# Reading a nanobody interface on isomaltulose synthase

The target is isomaltulose synthase, a sucrose-rearranging enzyme from the Klebsiella/Raoultella group, and the sequence used here may be a single domain of it. The binding site combines strand residues with neighboring loops, offering exposed backbone as well as side chains. All structures and binding effects described here come from computation, not from experiment.

Target sequence: MLNDYKKMIQLRHKIPALVYGAYQDLNAQDNTVYACTRILGRERYLVVVNFKEQPVRYLLPSSDAIEQVVIETNQHNDTPQGSTSIALSPWQAGVYKLH

Starting nanobody (VHH), 126 residues: QVQLVESGGGLVQAGGSLRLSCAASGRSLSNYVFGWFRQAQGKEREFVATILWRSGESYYTNSVKGRFTISRDDATNTVYLQMNSLKPEDTAIYYCAAEDPRYVPEDGRPDGMEYWGQGTQVTVSS

The two are predicted to dock like this:
């Protein structure tokens, strides 16, 4: 948790969209899985957090696919490029660049 | 708004096969998770199978694995359930269901479905 927080701070320094990009809340009706996008120019990043104590698979909208995994809090990087969904362990968060 | 119409149910002998169809109408169906559920007389409705429309990934309850196959056809907006090696225990009303969730549990079994068909009866005789 603390180590991942430090990584997120460092990431904001390296990725301007996470600091300056337009924010869009993708919030569903269920507040236990949080998602938003940050958009600056052509760069689009997805932030997803699983606040549930069980694993979930987050589903991207039909126009989106993963270009790059930027970070996942459990260092478990099994989301391939081009994926249209993201497997998230309990309490896992991730930042992903979208295609 | 999604509308679902099932067909293909009927009476079949044990060991036989049936194919259920679920015609779906609505916008942005590619965002949807579709599923088949069944309810035997006197029992609670139970999950049978789901399919993520966009990826084609499918999930099954243990009692039907290897016998049932869920699939979809983009051209006709139709979800199918191919049921092989049918057993009397498969006798039930089968319902098609759909939901546009932002996530699903890892086993592909959604917490609930938003849209339901009217159901089609499948009866397997011994």
């Amino acid at each position: 948790m603390l180590n991942d927080y430090k990584k997120m701070i460092q990431l904001r320094h390296k990725i301007p969209a996470l600091v300056y990009g337009a924010y869009q809340d993708l919030n569903a009706q269920d507040n236990t899985v949080y998602a938003c996008t940050r958009i600056l120019g052509r760069e689009r990043y997805l932030v997803v957090v699983n606040f549930k104590e069980q694993p979930v698979r987050y589903l991207l909208p039909s126009s989106d696919a993963i270009e790059q995994v930027v970070i996942e809090t459990n260092q478990h990087n099994d989301t391939p490029q081009g994926s249209t969904s993201i497997a998230l362990s309990p309490w896992q968060a991730g930042v992903y660049k979208l295609h | 708004q999604v509308q679902l119409v099932e067909s293909g149910g009927g009476l079949v002998q044990a060991g036989g096969s049936l194919r259920l169809s679920c015609a779906a109408s609505g916008r942005s169906l590619s965002n949807y998770v579709f599923g088949w559920f069944r309810q035997a007389q006197g029992k609670e409705r139970e999950f049978v199978a789901t399919i993520l429309w966009r990826s084609g990934e499918s999930y099954y309850t243990n009692s039907v694995k290897g016998r049932f196959t869920i699939s979809r056809d983009d051209a006709t907006n139709t979800v199918y359930l191919q049921m092989n090696s049918l057993k009397p225990e498969d006798t039930a009303i089968y319902y098609c269901a759909a939901e546009d969730p932002r996530y699903v549990p890892e086993d592909g079994r959604p917490d609930g479905m938003e849209y339901w068909g009217q159901g089609t009866q499948v009866t397997v005789s011994s």

Numbering runs sequentially along each chain and follows no antibody scheme. At the outset, the binder's CDR3 loop lies along a target strand, with binder R102 and V104 forming backbone hydrogen bonds to target L59 and R57. Binder N31 in CDR1 and R54 in CDR2 reach the target loop around S62.

Every substitution is in the binder. Each step is compared with the parent sequence, meaning the best design so far.

## 1. S30N and D111R

What happens when S30N in CDR1 is combined with D111R in CDR3? The pair is predicted to be damaging. In the parent, binder S30 only grazes target S62, and binder D111 has no consistent partner. The variant cannot be placed reliably on the target, and those sparse contacts do not explain why.

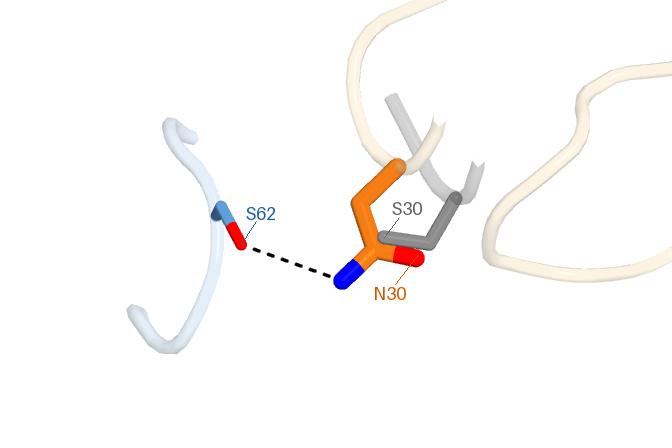
S30N beside target S62, with the old side chain gray, the new one orange and target residues blue. Here and below, any dashes link polar atoms that lie close in one sampled model; the text counts only contacts that most of the models share.

## 2. D111R

How does D111R fare alone? It is predicted to bind worse. The new arginine brushes target D30, where the aspartate had no lasting contact, but forms no salt bridge. No lost contact accounts for the result, although reversing a charge could alter the electrostatics near the site.

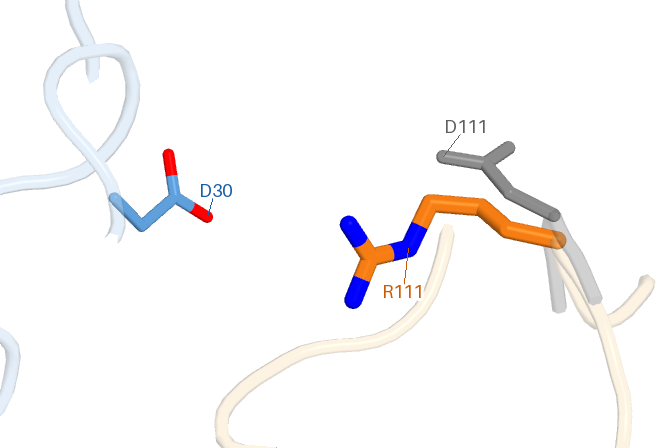
D111R with target D30.

## 3. R102E

Does the charge reversal R102E in CDR3 matter? It is predicted to be tolerated, with essentially no change, so the parent sequence stays. Glutamate keeps the backbone-to-backbone hydrogen bond with target L59. Arginine's additional bond to that backbone disappears, as do binder Y103's contacts with target D30. Apparently neither those contacts nor a positive charge at 102 is essential here.

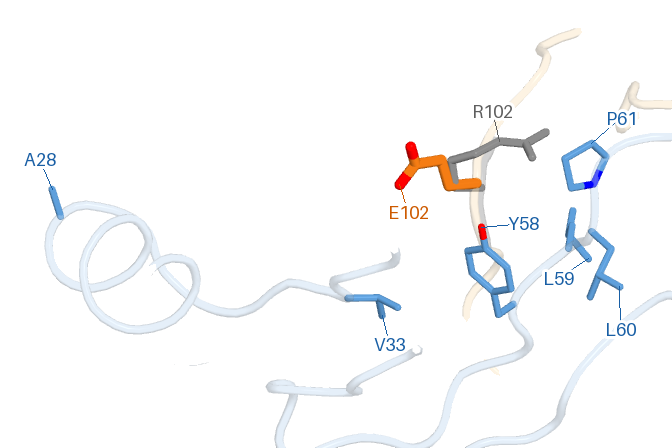
R102E among target A28, V33, Y58, L59, L60 and P61.

## 4. L52E and Y59Q

What follows from L52E and Y59Q, both in CDR2? Predicted binding is far worse. Binder L52 rests against target L59 in the parent, while binder Y59 lightly touches target R57. The variant has no dependable binding pose. Placing a carboxylate against a leucine is plausibly costly, but the two substitutions cannot be judged separately.

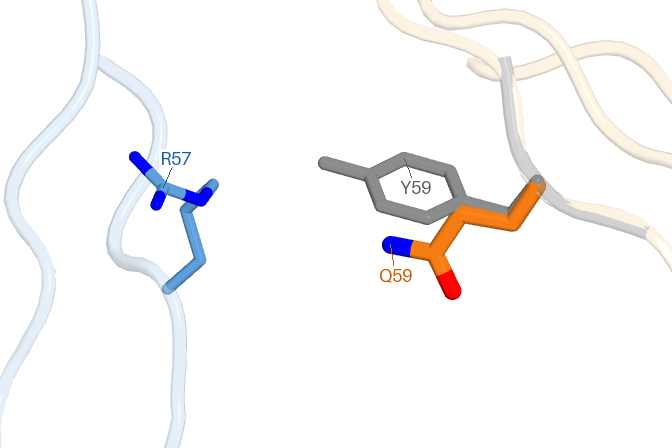
Y59Q near target R57, with the variant laid onto the earlier design's pose.

## 5. Y103S and V104K

What do Y103S and V104K do in the middle of CDR3? They are predicted to be severely damaging, and no convincing complex emerges. In the parent, binder Y103 hydrogen-bonds to target D30 and packs against D30, V33, K52, V56 and Y58. Serine is too small to cover that surface. Binder V104 pairs with the backbone of target R57, so a lysine there might also meet charge repulsion. Either substitution could be responsible.

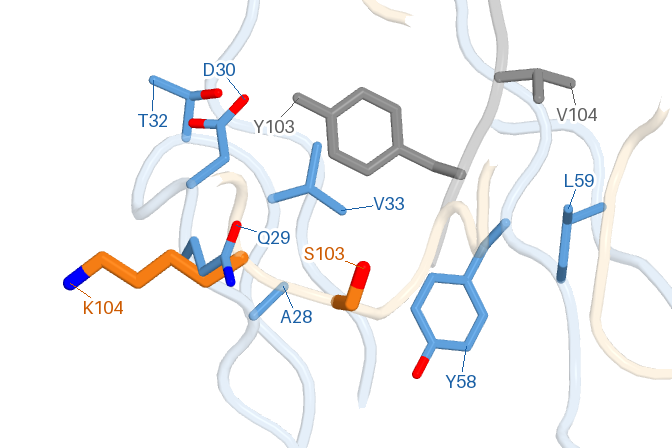
Y103S and V104K near target D30, T32, V33, Y58 and L59, with the variant laid onto the earlier design's pose.

## 6. P105N

What comes of P105N, a little further along CDR3? It is predicted to be strongly advantageous and becomes the parent sequence. Proline just skims target P55 and V56, and asparagine adds only a faint touch on target K52. Next door, however, binder V104 now packs against target R57 as well as bonding to its backbone. Removing proline's rigid ring may let the loop settle better along the strand.

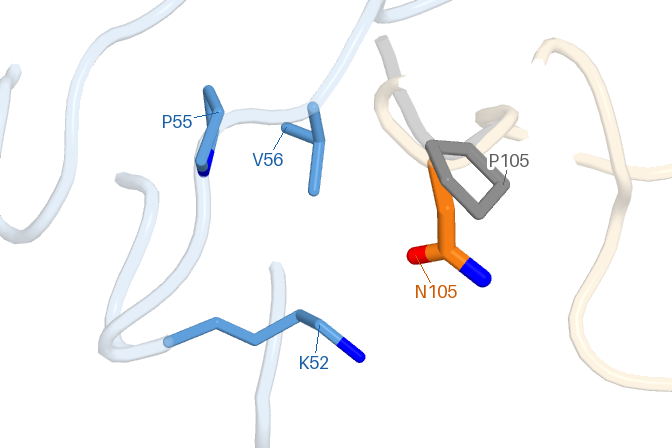
P105N beside target K52, P55 and V56.

## 7. R102N

How does the new parent respond to R102N in CDR3? The variant is predicted to bind much worse. Binder R102 now lies against target N27 and keeps its backbone bond to L59, whereas the asparagine variant finds no reliable pose. Glutamate was tolerated in the earlier parent, so charge loss alone is an unlikely explanation. Asparagine may be too short, or may favor a different backbone shape.

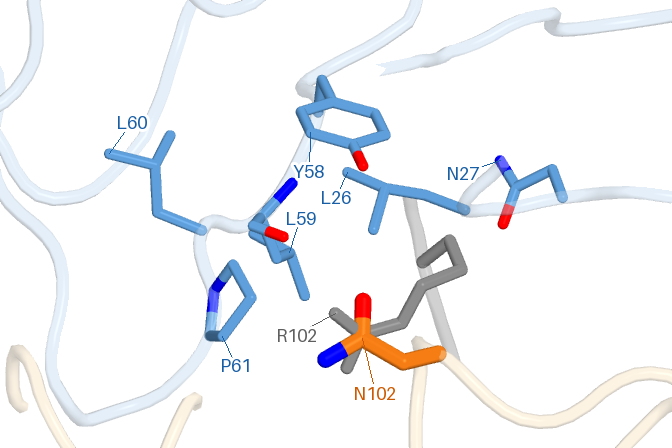
R102N near target L26, N27, Y58 and L59, with the variant laid onto the earlier design's pose.

## 8. S30N and R102K

What about S30N in CDR1 together with R102K in CDR3? The combination is predicted to be tolerated, with no clear gain, and is not kept. Lysine preserves the backbone pairing with target L59 and trades packing on target N27 for a hydrogen bond to the backbone of target L26. Binder position 30 loses its slight touch on target S62, and binder L52 no longer packs on target L59. These shifts may offset one another.

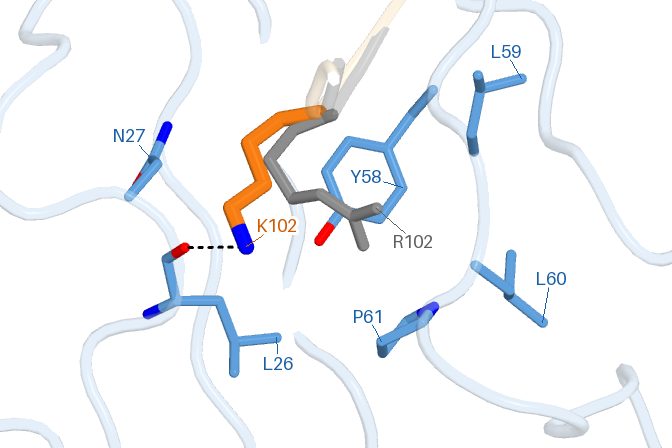
R102K among target L26, N27, Y58, L59, L60 and P61.

## 9. D111R

What does D111R do now that the parent carries N105? It is predicted to be very damaging. In this parent, binder D111 forms a salt bridge with target K52. Arginine would replace that attraction with repulsion, which likely explains why the variant cannot be docked with confidence. A residue's contacts can change after a substitution elsewhere in its loop.

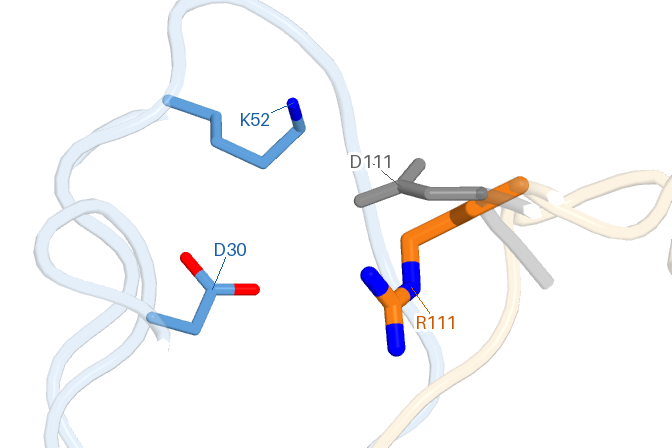
D111R with target D30 and K52.

## 10. R54K

Is lysine equivalent to arginine in R54K, in CDR2? This variant is predicted to bind worse. Binder R54 hydrogen-bonds to the backbone of target P61, S62 and D64, and packs against S62 and T84. Lysine retains only the bond to S62. The charge is the same, so the loop probably benefits from arginine's broad guanidinium group, which can serve several carbonyls at once.

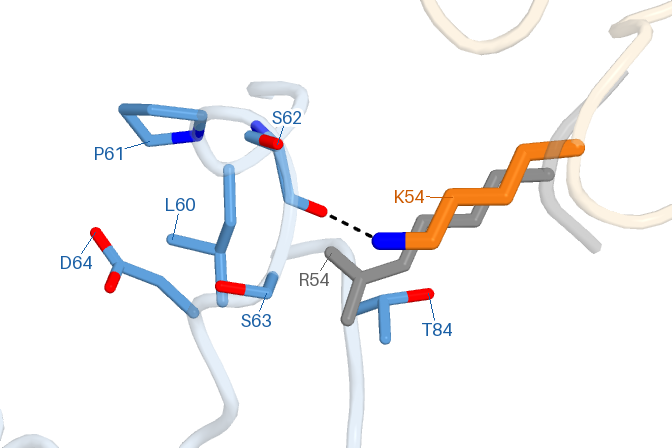
R54K beside target P61, S62, D64 and T84.

## 11. Y103T and N105L

Where do Y103T and N105L leave CDR3? Together they are predicted to be highly damaging. The parent's Y103 hydrogen-bonds to target T32 and covers target V33, K52, V56 and Y58, while its N105 makes only glancing contacts. No trustworthy pose remains to inspect. Losing the aromatic ring is a reasonable suspect, though leucine could also disturb the loop.

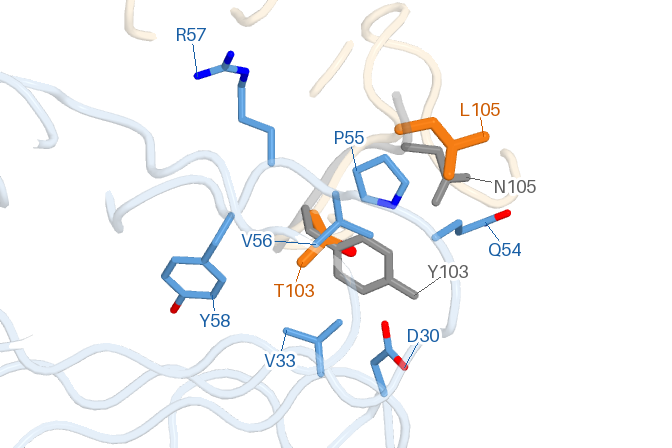
Y103T and N105L near target D30, V33, P55, V56, R57 and Y58.

## 12. L52I and R102K

What results when L52I in CDR2 accompanies R102K in CDR3? The pair is predicted to be advantageous, and both substitutions enter the parent sequence. Isoleucine touches target L59 more lightly than leucine does. Lysine keeps the backbone bond to L59 and packs on target Y58 in place of N27. Binder N31 gains a further hydrogen bond to target S62, while binder Y103 loses its bond to target T32. The interface may be seated slightly differently, but neither substitution can claim the gain alone.

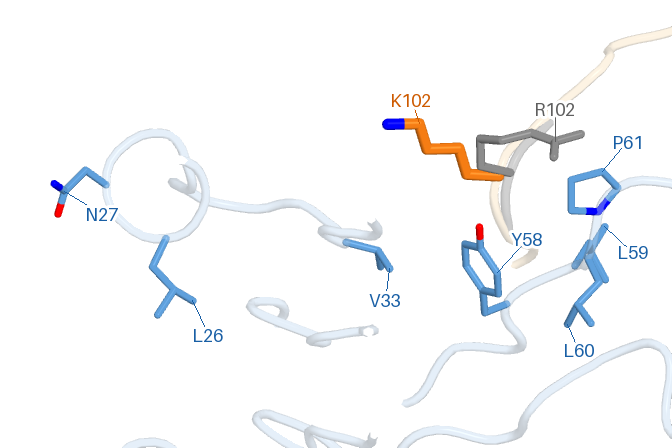
R102K with target L26, N27, V33, Y58 and L59.

## 13. I52L and P101V

What if I52L restores the CDR2 leucine while P101V changes CDR3? The result is predicted to bind far worse. Leucine regains its packing on target L59, and valine, like proline, hardly reaches that residue. Binder N31 loses its added bond to target S62. These modest changes do not fully explain so large a drop; P101 may help hold the loop's shape.

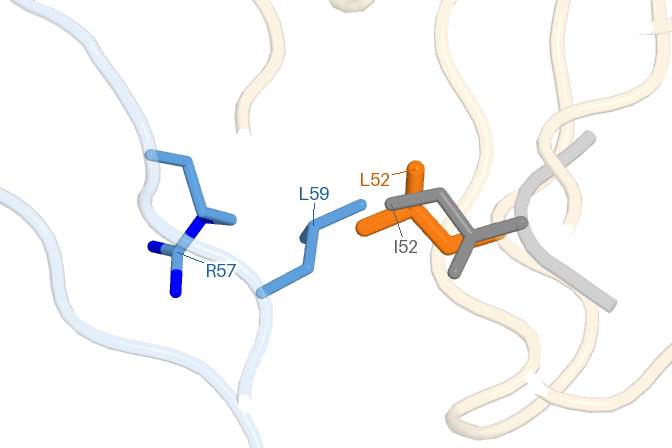
I52L beside target R57 and L59.

## 14. S30M

How does the larger side chain of S30M fare in CDR1? It is predicted to be tolerated, leaving binding about level and the parent unchanged. Binder S30 hydrogen-bonds to target S62 in this parent, and methionine packs against S62 instead. That particular bond appears replaceable.

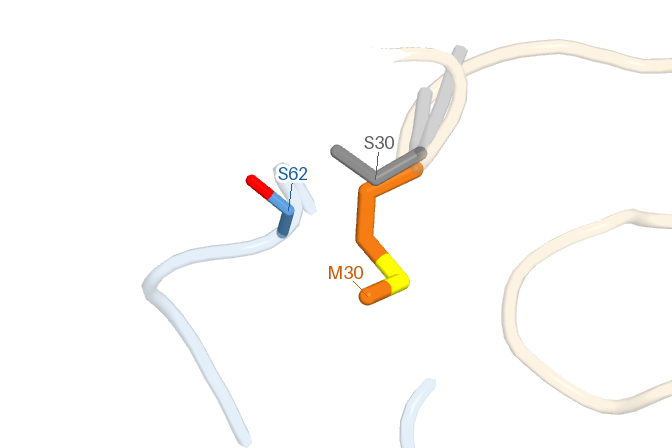
S30M beside target S62.

## 15. Y103K

What is the effect of Y103K alone in CDR3? Binding is predicted to be much worse. Lysine still packs on target V33 and V56, and even forms a salt bridge with target D30, but loses tyrosine's packing on target K52. Binder P101 and K102 gain packing on target L59 and N27, respectively. Meanwhile, binder D111 comes close to the like-charged target D30, and binder S30 loses its bond to target S62. The new contacts seem a poor exchange for a broad ring on this patch.

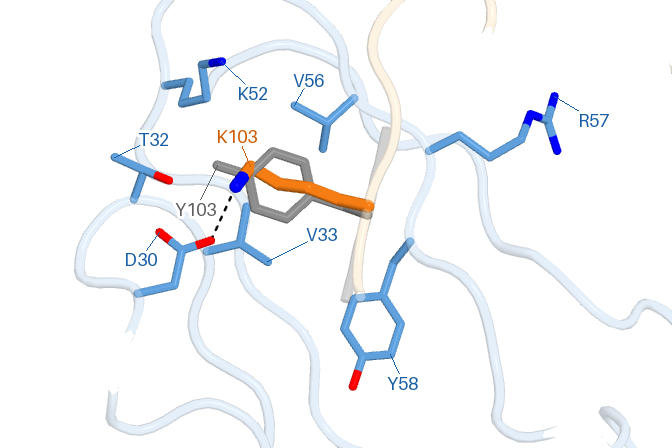
Y103K among target D30, V33, K52, V56 and Y58.

## 16. K102R and N105P

What happens if K102R and N105P return CDR3 to its starting sequence? The double reversion is predicted to be strongly damaging. Arginine keeps lysine's contacts and adds packing on target N27 and another bond to the backbone of target L59. Binder Y103 also regains packing on target Y58. Proline merely grazes target P55. The added contacts do not explain the loss; step 6 points toward the proline, though arginine may contribute.

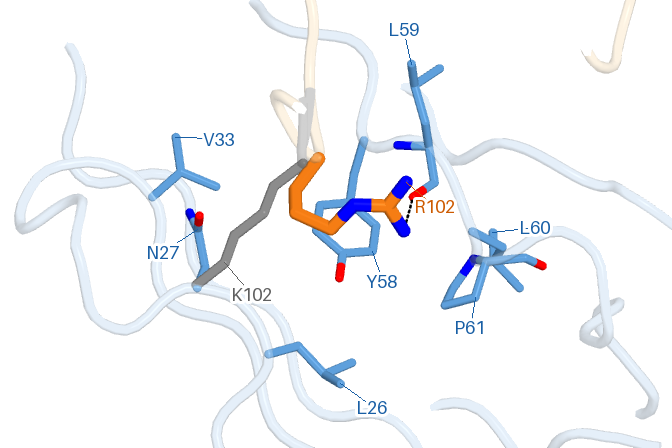
K102R among target L26, N27, Y58, L59 and P61.

## 17. S30T and D111S

How do S30T in CDR1 and D111S in CDR3 fare together? They are predicted to bind worse, so the parent stands. Threonine packs on target S62 in place of serine's hydrogen bond, and S111 loses the salt bridge to target K52. Binder K102 shifts from target Y58 to N27, and binder Y103 gains packing and a hydrogen bond with target D30. Since methionine was tolerated at 30, the lost salt bridge is the likelier cause, although it is not tested alone.

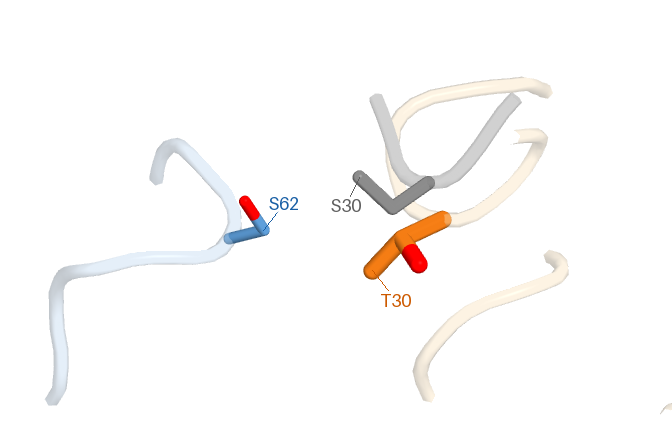
S30T beside target S62.

## The resulting design

The best design is that of step 12, carrying L52I, R102K and P105N. It is predicted to bind far better than the start, with a confidently modelled interface.

Final sequence: QVQLVESGGGLVQAGGSLRLSCAASGRSLSNYVFGWFRQAQGKEREFVATIIWRSGESYYTNSVKGRFTISRDDATNTVYLQMNSLKPEDTAIYYCAAEDPKYVNEDGRPDGMEYWGQGTQVTVSS

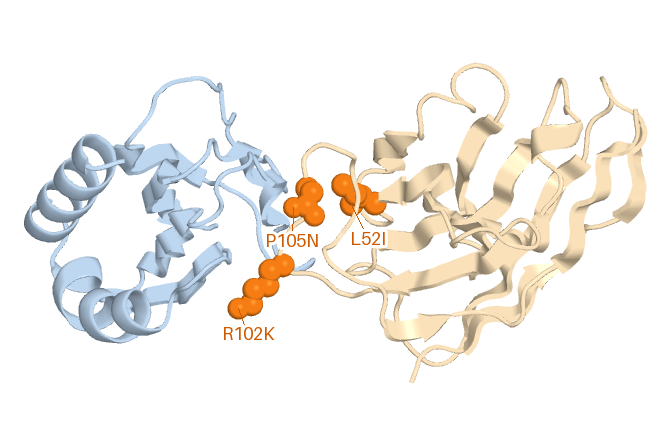
The final complex, with the target pale blue, the binder pale orange and the side chains that differ from the start shown as orange spheres.

## What this target wants

The predictions favor a CDR3 that pairs its backbone with the target strand, through binder 102 to target L59 and binder 104 to target R57. Position 102 accepts longer side chains, with lysine in the best design, but fares badly with asparagine. Position 103 favors tyrosine's broad ring over target V33, K52 and V56. Position 104 packs on target R57 as valine, and asparagine suits 105 much better than proline. Binder D111 supplies a negative charge opposite target K52, while binder E106 rests on target P55.

At the target's S62 loop, the predictions favor arginine at binder 54 for its network of backbone bonds, with binder N31 bonding alongside it. Binder position 30 has some latitude. Isoleucine at binder 52 and proline at 101 are worth retaining, although each is tested only in combination.

The modelled results argue against arginine at binder 111, lysine at 54, proline at 105, and small or charged replacements for Y103. A substitution that adds contacts can still lower predicted binding, so the fit of the whole loop deserves as much attention as any single bond.